Researcher: The target is a nonstructural protein from unclassified Microviridae, possibly just one domain of it.

Target sequence: MHRKRVTMIQKMFSIYDQKSGTFHVPFFKPTHGEAERDFRSAVNDPKSTLNQYPDDFDLYYLGEYDSNVGKFAPLDSPNHCLKAVQCVNPKPLQN

Starting minibinder: SLEELEARVKSGEGSVEELEAKMAQLAAEEAYLVEELKKYLAKRKAQGGLSEEEAKEYAKIKRESQMVSSKYNQLQEFLQELANQ

Folding the sequences together gives this model.
Amino acid sequence: MHRKRVTMIQKMFSIYDQKSGTFHVPFFKPTHGEAERDFRSAVNDPKSTLNQYPDDFDLYYLGEYDSNVGKFAPLDSPNHCLKAVQCVNPKPLQN
Amino acid sequence: SLEELEARVKSGEGSVEELEAKMAQLAAEEAYLVEELKKYLAKRKAQGGLSEEEAKEYAKIKRESQMVSSKYNQLQEFLQELANQ
């Protein structure tokens, strides 16, 4: 029986803010798809700065975290995943 | 397909340079699609939304841009795996 690696490896992501030149506090998800889904939801939340200024924000993948041994394996440099601009939903014209 | 390119590079029948050229092509395609999205977003802001036809075209460009980014990321991950061998 393998207790397993699927639940013990987390992918680390962050949102880069071009205006401040900094990355947000990182967050963890099991997959790229889950991180991207959450990013798309935040971009389409009208209260978020990502919705107000989508040109300024990008999602990056930073590396992996193995919770079995408490070890972080960072990438040599962050990998770009999506621009917030790519995630903004259309808004229909109102009569 | 990306899988065929990856397999050829892994077997030695293709090269890392060929993989990097594909990634550059995808990056250029992404940049073009992102600029098109920005034009629609400016139009949306100016007119308070997009027409049905504009929204359809916007959604198509948006989906395509995300597919292109996904392909780039797949190749980037593959390249990183090769570097670790």
């Amino acid at each position: 029986m393998h207790r397993k690696r699927v639940t013990m490896i987390q992918k680390m992501f962050s949102i880069y803010d071009q205006k401040s030149g900094t990355f947000h506090v990182p967050f963890f998800k099991p997959t790229h798809g889950e991180a991207e889904r959450d990013f798309r939801s935040a971009v389409n939340d009208p209260k978020s700065t990502l919705n107000q200024y989508p040109d300024d924000f990008d999602l990056y993948y930073l590396g992996e975290y193995d919770s079995n041994v408490g070890k972080f394996a960072p990438l040599d440099s962050p990998n770009h995943c999506l621009k917030a601009v790519q995630c903004v939903n259309p808004k229909p014209l109102q009569n | 397909s990306l899988e065929e390119l990856e397999a050829r590079v892994k077997s030695g029948e293709g090269s890392v340079e060929e993989l990097e050229a594909k990634m550059a092509q995808l990056a250029a395609e992404e940049a073009y699609l992102v600029e098109e999205l920005k034009k629609y977003l400016a139009k949306r802001k100016a007119q308070g939304g997009l027409s049905e036809e504009e929204a359809k075209e916007y959604a198509k460009i948006k989906r395509e841009s995300q597919m292109v980014s996904s392909k780039y990321n797949q190749l980037q991950e593959f390249l990183q795996e090769l570097a670790n061998q």

Modeller: Every structure and binding change here is computed rather than measured, and reflects how a structure prediction model rates each variant's interface.

Researcher: What does Ala55→Phe do in the binder's third helix?

Modeller: It is predicted to diminish binding. Phenylalanine rests against target Pro90, as alanine does. Binder Arg44 shifts from target Lys91 to Pro90, while binder Gln47 and Tyr58 lose their packing against target Leu93 and Val88, respectively. The ring may crowd its neighbours.

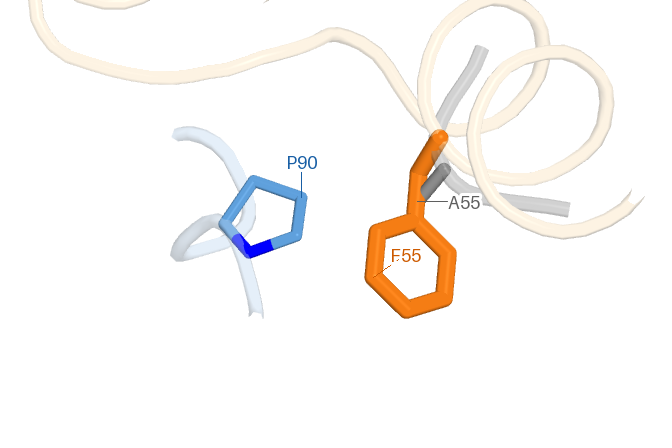
Ala55→Phe beside target Pro90, with the old side chain gray, the new one orange and target residues blue. These views use one predicted model apiece and draw its polar contacts as dashes; the discussion ignores those that don't recur across predictions.

Researcher: What about Leu37→Val/Leu50→Met/Ser65→Arg?

Modeller: That is a far poorer predicted binder, with no reliable placement on the target. In the starting design, Leu37 covers target Val85 and Gln86, Ser65 hydrogen-bonds to Gln86, and Leu50 pairs its backbone with target Lys91 and Leu93. Arginine may not fit serine's space, but the mutations' effects can't be separated.

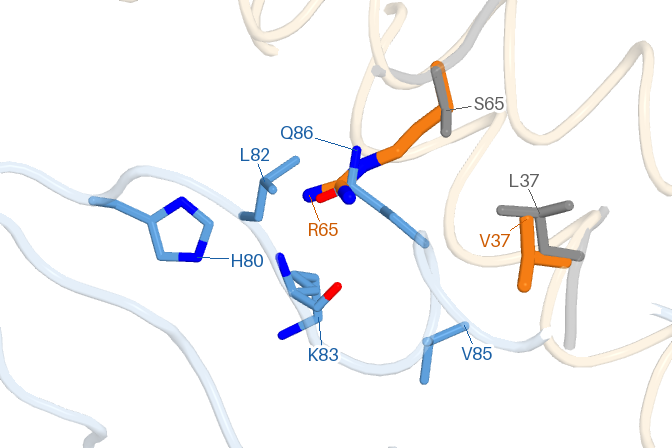
Ser65→Arg and Leu37→Val overlaid on the earlier pose, near target Lys83, Val85 and Gln86.

Researcher: And Glu30→Trp/Leu50→Asp?

Modeller: The variant is expected to be a much weaker binder, and its position is uncertain. Glu30, in the second helix, only grazes target His80 and Gln86. Either a bulky ring there or a negative charge in the binder's loop at 50 could be responsible.

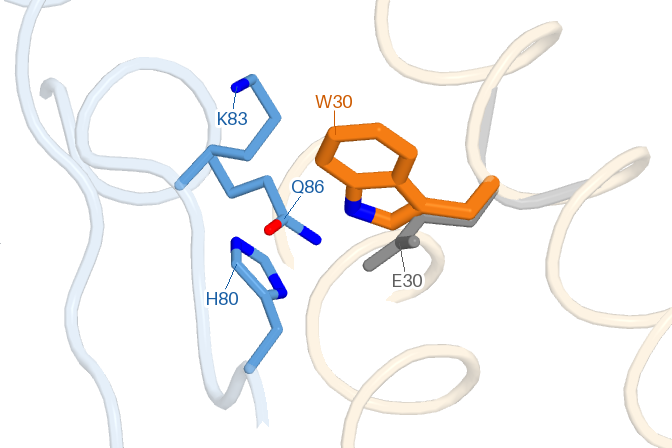
Glu30→Trp overlaid on the earlier pose, with target His80, Lys83 and Gln86.

Researcher: How does Leu41→Ala/Tyr58→Leu/Gln76→Met fare?

Modeller: It is predicted to diminish binding sharply, leaving no trustworthy complex. Leu41 and Tyr58 normally both lie against target Val88, with Tyr58 hydrogen-bonding to its backbone, and Gln76 bonds to target Asn79. The replacements offer less nonpolar surface around Val88 and neither hydrogen-bonding group, so the losses may add up.

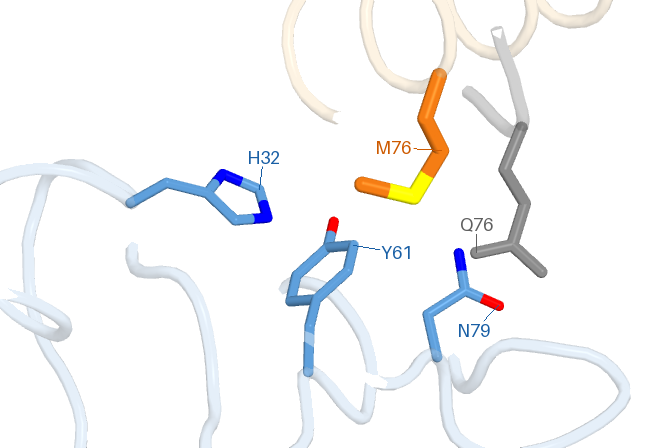
Gln76→Met with target His32, Tyr61 and Asn79.

Researcher: What happens with Leu41→Met alone?

Modeller: It gives a poorer predicted binder. Methionine keeps target Val88 and reaches Pro54, and the binder picks up contacts with target Asn51 and Asp55. However, binder Tyr58 switches its hydrogen bond from the target's Val88 backbone to Val85, and packing against target Lys91 and Leu93 is lost. The new contacts apparently don't compensate.

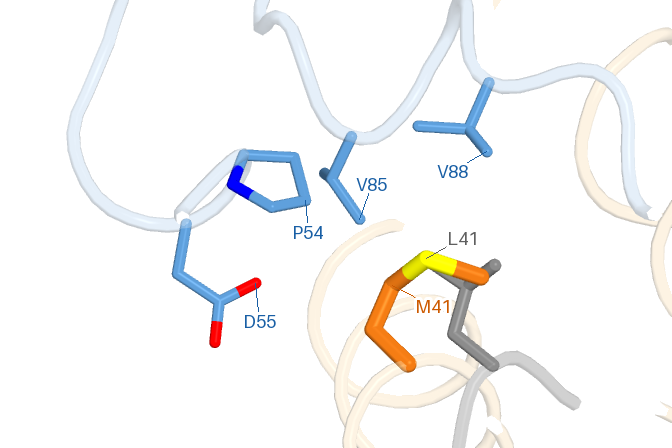
Leu41→Met among target Pro54, Asp55, Val85 and Val88.

Researcher: And Leu37→Lys/Leu50→Gly?

Modeller: Expect a far weaker binder, which the model cannot place with confidence. Lysine brings charge to a position that covers nonpolar target Val85, and glycine could loosen the loop that pairs with target Lys91 and Leu93. Either might be costly.

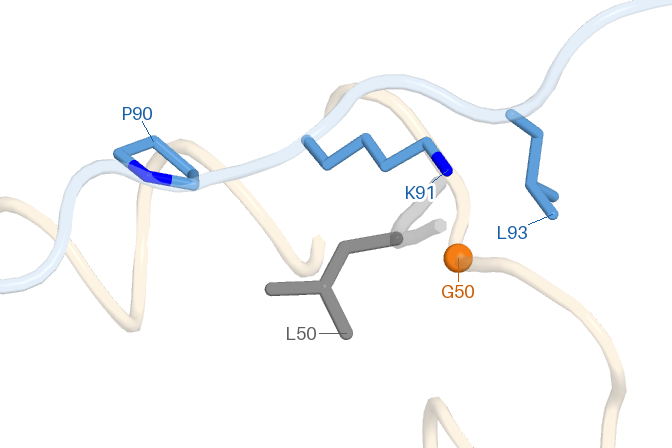
Leu50→Gly overlaid on the earlier pose, beside target Pro90, Lys91 and Leu93.

Researcher: What comes of Leu37→Gln/Gly49→Leu/Tyr58→Ile?

Modeller: This is predicted to diminish binding greatly, with no dependable pose. Glutamine is more polar than the leucine beside target Val85, and isoleucine cannot make tyrosine's bond to target Val88. Gly49 only skims target Lys91 through Leu93, though replacing it could reshape the binder's loop. None is isolated as the cause.

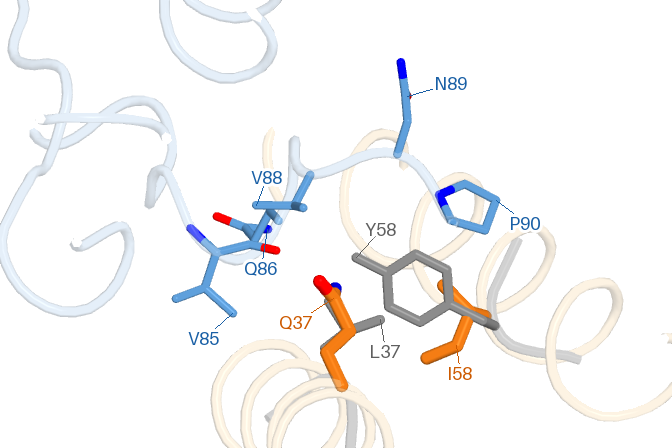
Tyr58→Ile and Leu37→Gln overlaid on the earlier pose, with target Val85, Gln86, Val88 and Pro90.

Researcher: What about Gly48→Ala/Leu50→Arg, both in that loop?

Modeller: They make a much poorer predicted binder, without a settled binding position. Gly48 has only faint contact with target Lys91 through Gln94, but glycine allows turns that alanine resists. Arginine at 50 might also repel target Lys91.

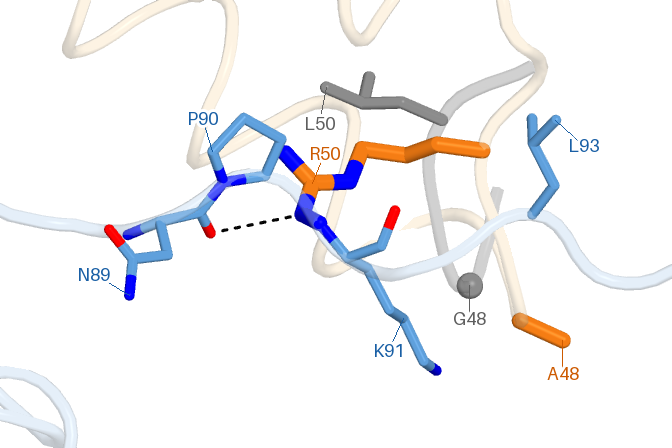
Leu50→Arg and Gly48→Ala near target Asn89, Pro90, Lys91 and Leu93.

Researcher: And Val34→Arg/Tyr58→Arg/Asn73→Asp?

Modeller: That variant is expected to be a far weaker binder, and its docking is unresolved. Val34 normally sits against target Lys83 and Gln86, Tyr58 covers target Val88 and Pro90, and Asn73 bonds to the target's Cys81 backbone. Each site gains a charge, which may suit these close contacts poorly.

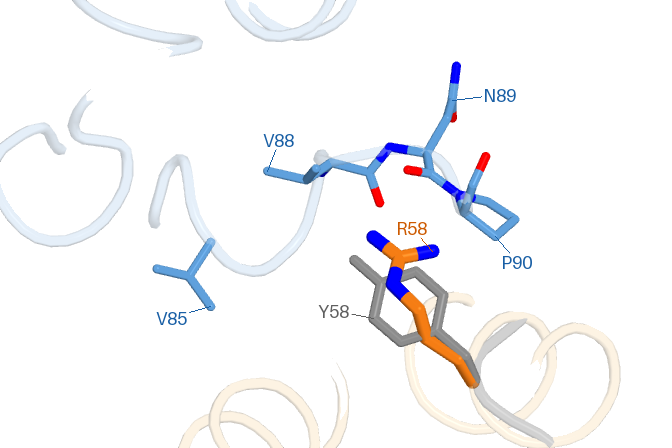
Tyr58→Arg overlaid on the earlier pose, with target Val85, Val88, Asn89 and Pro90.

Researcher: How about Glu30→Thr/Val34→Glu/Gly49→Gln?

Modeller: The combination is predicted to diminish binding severely, with no credible pose. Glutamate at 34 could in principle attract target Lys83, but it replaces valine's compact nonpolar surface. The loop also loses a glycine and position 30 shortens, so the cause stays open.

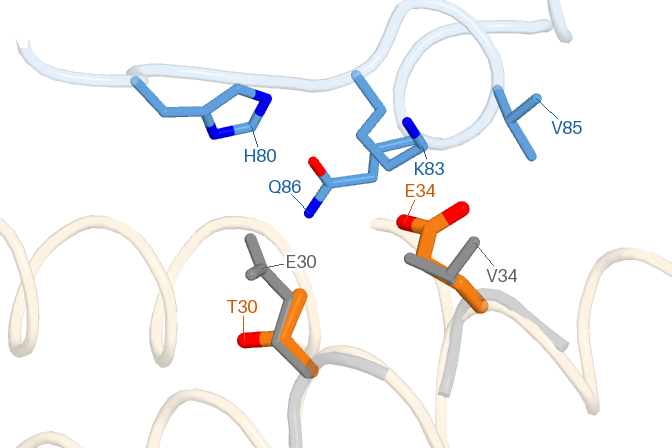
Val34→Glu and Glu30→Thr overlaid on the earlier pose, near target His80, Lys83 and Gln86.

Researcher: What does Leu50→His do by itself?

Modeller: It is predicted to boost binding and becomes the current lead. The backbone bonds to target Lys91 and Leu93 remain, and histidine adds contact with target Pro90, although binder Gln47 lets go of Leu93. Flat rings often sit well against proline, which may explain the gain.

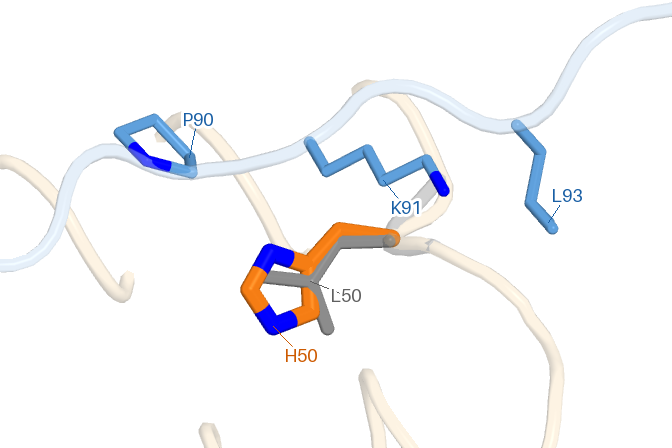
Leu50→His with target Pro90, Lys91 and Leu93.

Researcher: On that background, what about Tyr58→Phe?

Modeller: It is a poorer predicted binder than the current lead. The ring still covers target Val88 and Pro90, but without the hydroxyl it cannot bond to the Val88 backbone. Binder Lys62 bonds there instead, apparently an inadequate substitute. This suggests that tyrosine's hydroxyl matters in its own right.

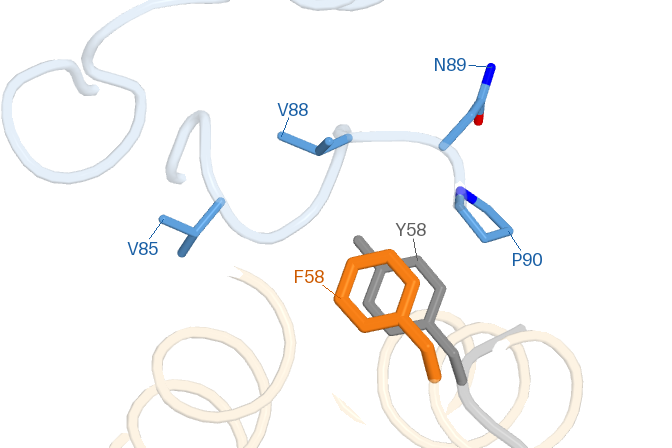
Tyr58→Phe near target Val85, Val88, Asn89 and Pro90.

Researcher: And Gly49→Tyr?

Modeller: The result is expected to be a weaker binder. Tyrosine reaches target Gln94, but binder His50 loses its contact with target Pro90 and its backbone bonds to Lys91 and Leu93. Binder Arg44 also comes close to the similarly charged target Lys91. A side chain at 49 seems to disturb the loop's fit.

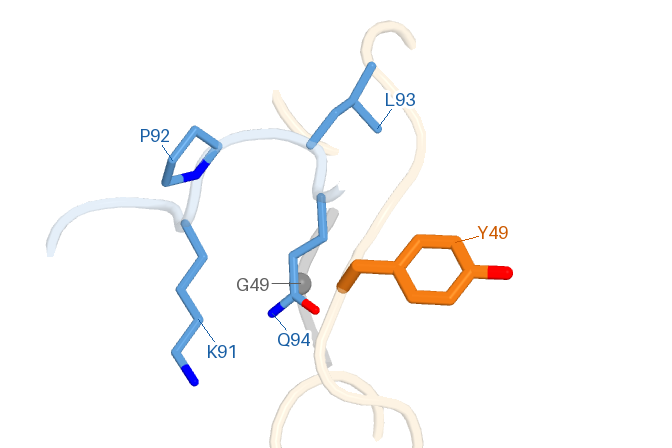
Gly49→Tyr alongside target Lys91, Pro92, Leu93 and Gln94.

Researcher: What about Gln66→Asn/Gln80→Asn in the third helix?

Modeller: The pair gives a better predicted binder and becomes the current lead. The shorter amides keep the same partners: target Arg40 and the Gln86 backbone for position 66, and target Asn79 for position 80. Binder Gln76 actually loses its bond to Asn79. The contacts don't explain the gain, and neither mutation can be credited alone.

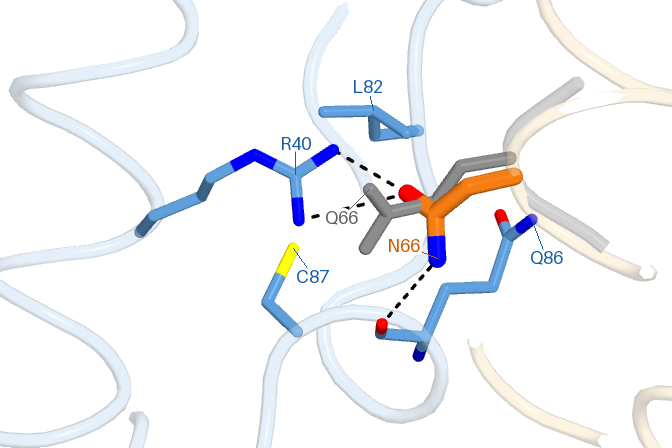
Gln66→Asn among target Arg40, Leu82, Gln86 and Cys87.

Researcher: How does Arg44→Gln/His50→Val/Lys62→Leu compare?

Modeller: It is expected to be a stronger binder and takes over as the current lead. Where arginine only leans on target Lys91, Gln44 also meets Pro90 and hydrogen-bonds to the backbone of Asn89 and Lys91. Val50 gives up Pro90 but preserves the backbone pairing. Leu62 keeps target Gln86 while dropping lysine's contacts with Cys87 and Asn89. Binder Lys45 gains a bond to the target's Gln52 backbone, and binder Tyr58 loses its packing against target Val88. The new bonds and reduced positive charge near Lys91 may help, though no mutation is isolated.

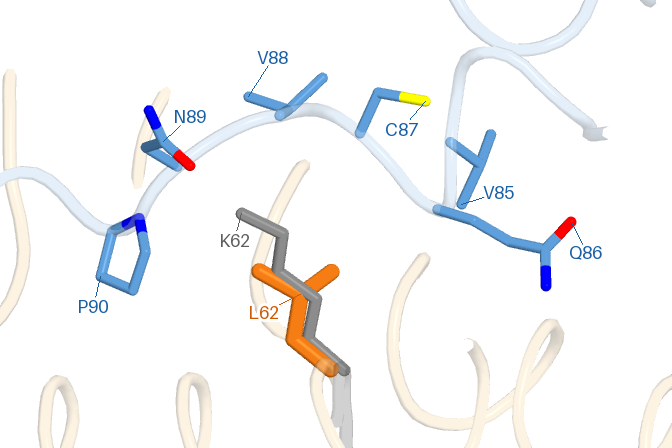
Lys62→Leu near target Gln86, Cys87, Val88 and Asn89.

Researcher: And Glu77→Arg?

Modeller: Predicted binding is essentially unchanged, so the current lead stays. Glutamate hydrogen-bonds to target His32, whereas arginine simply lies against it. This third-helix position appears to tolerate either charge.

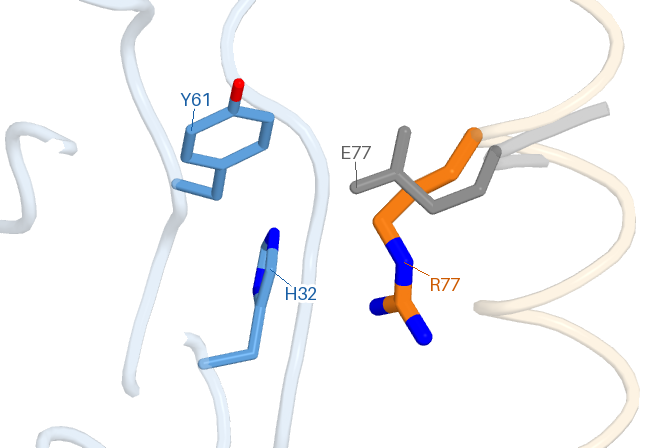
Glu77→Arg with target His32 and Tyr61.

Researcher: What does Gly49→Glu do?

Modeller: It is predicted to diminish binding. Glycine brushes target Lys91 and Leu93, but glutamate finds no lasting partner, despite the nearby positive charge. Binder Gln44 loses its backbone bonds to target Asn89 and Lys91 and its contact with Pro90. As with tyrosine, the cost shows up at other binder residues.

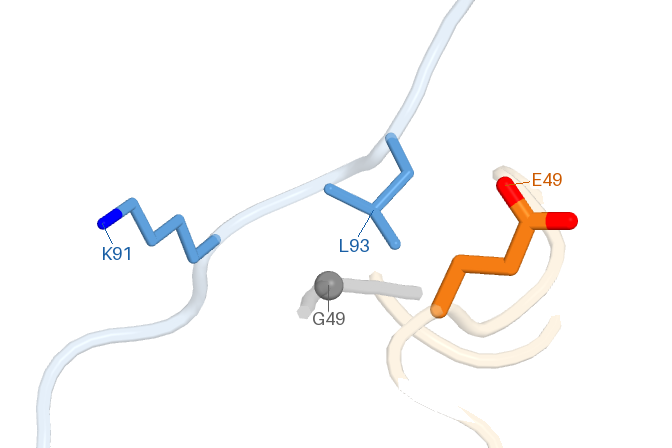
Gly49→Glu near target Lys91 and Leu93.

Researcher: And Gly49→Pro?

Modeller: That makes a poorer predicted binder. Proline has no steady contact with the target. Binder Gln44 loses its hold on target Asn89 and Pro90, and binder Lys38 leaves target Val85. Since aromatic, acidic and rigid replacements all fall short, the loop probably needs glycine's small size or backbone freedom.

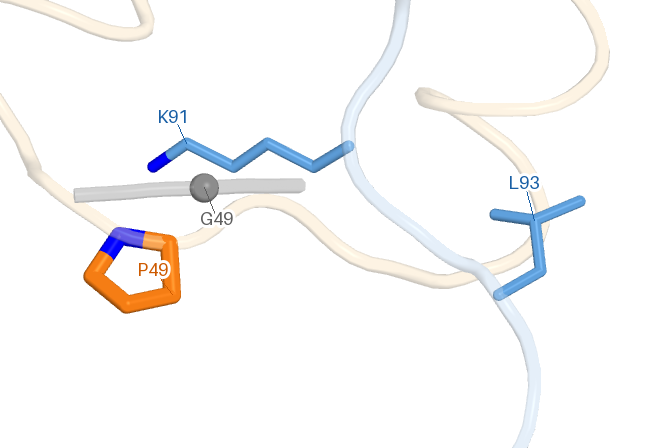
Gly49→Pro near target Lys91 and Leu93.

Researcher: Which design comes out best overall?

Modeller: The current lead, carrying Arg44→Gln/Leu50→Val/Lys62→Leu/Gln66→Asn/Gln80→Asn. It is a far better predicted binder than the starting design, with a confidently modelled interface.

Final sequence: SLEELEARVKSGEGSVEELEAKMAQLAAEEAYLVEELKKYLAKQKAQGGVSEEEAKEYAKILRESNMVSSKYNQLQEFLNELANQ

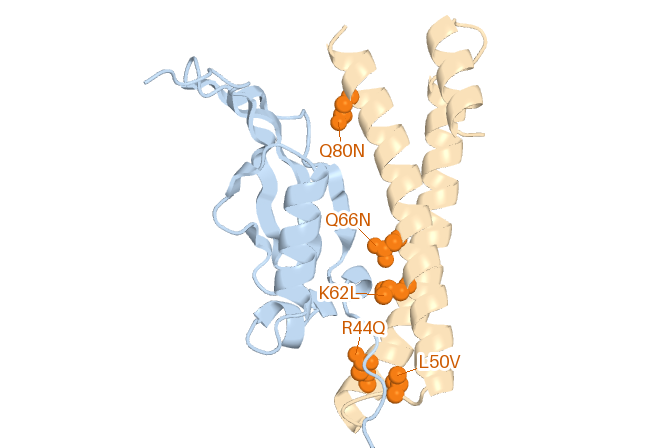
The final complex, with the target pale blue, the binder pale orange and side chains that differ from the start as orange spheres.

Researcher: So what does this target want from a binder?

Modeller: The predictions favor nonpolar cover around target Val85 and Val88, combined with hydrogen bonds to Gln86 and the backbone of the following loop. On the binder, Val34, Leu37, Leu41 and Leu62 supply the cover from target Lys83 to Val88. Glu30, Ser65, Asn66 and Ser69 provide polar partners for target Gln86, with Asn66 also reaching target Arg40. Farther along, binder Asn73 and Asn80 bond to target Cys81 and Asn79.

At the target's loop, they favor tyrosine at binder position 58, with its ring against Pro90 and its hydroxyl on the Val88 backbone. The best design adds a neutral amide at 44 and keeps position 50's backbone paired with target Lys91 and Leu93, which leucine, histidine and valine all allow.

The predictions argue against replacing binder Gly49, putting a large ring at 55, using methionine at 41 or removing Tyr58's hydroxyl. Charges at 34, 37, 50 and 58 also look risky, though that evidence comes only from combined mutations. Above all, they favor preserving the hydrogen bonds to the target's backbone from Val88 to Leu93, even when a mutation offers a new contact nearby.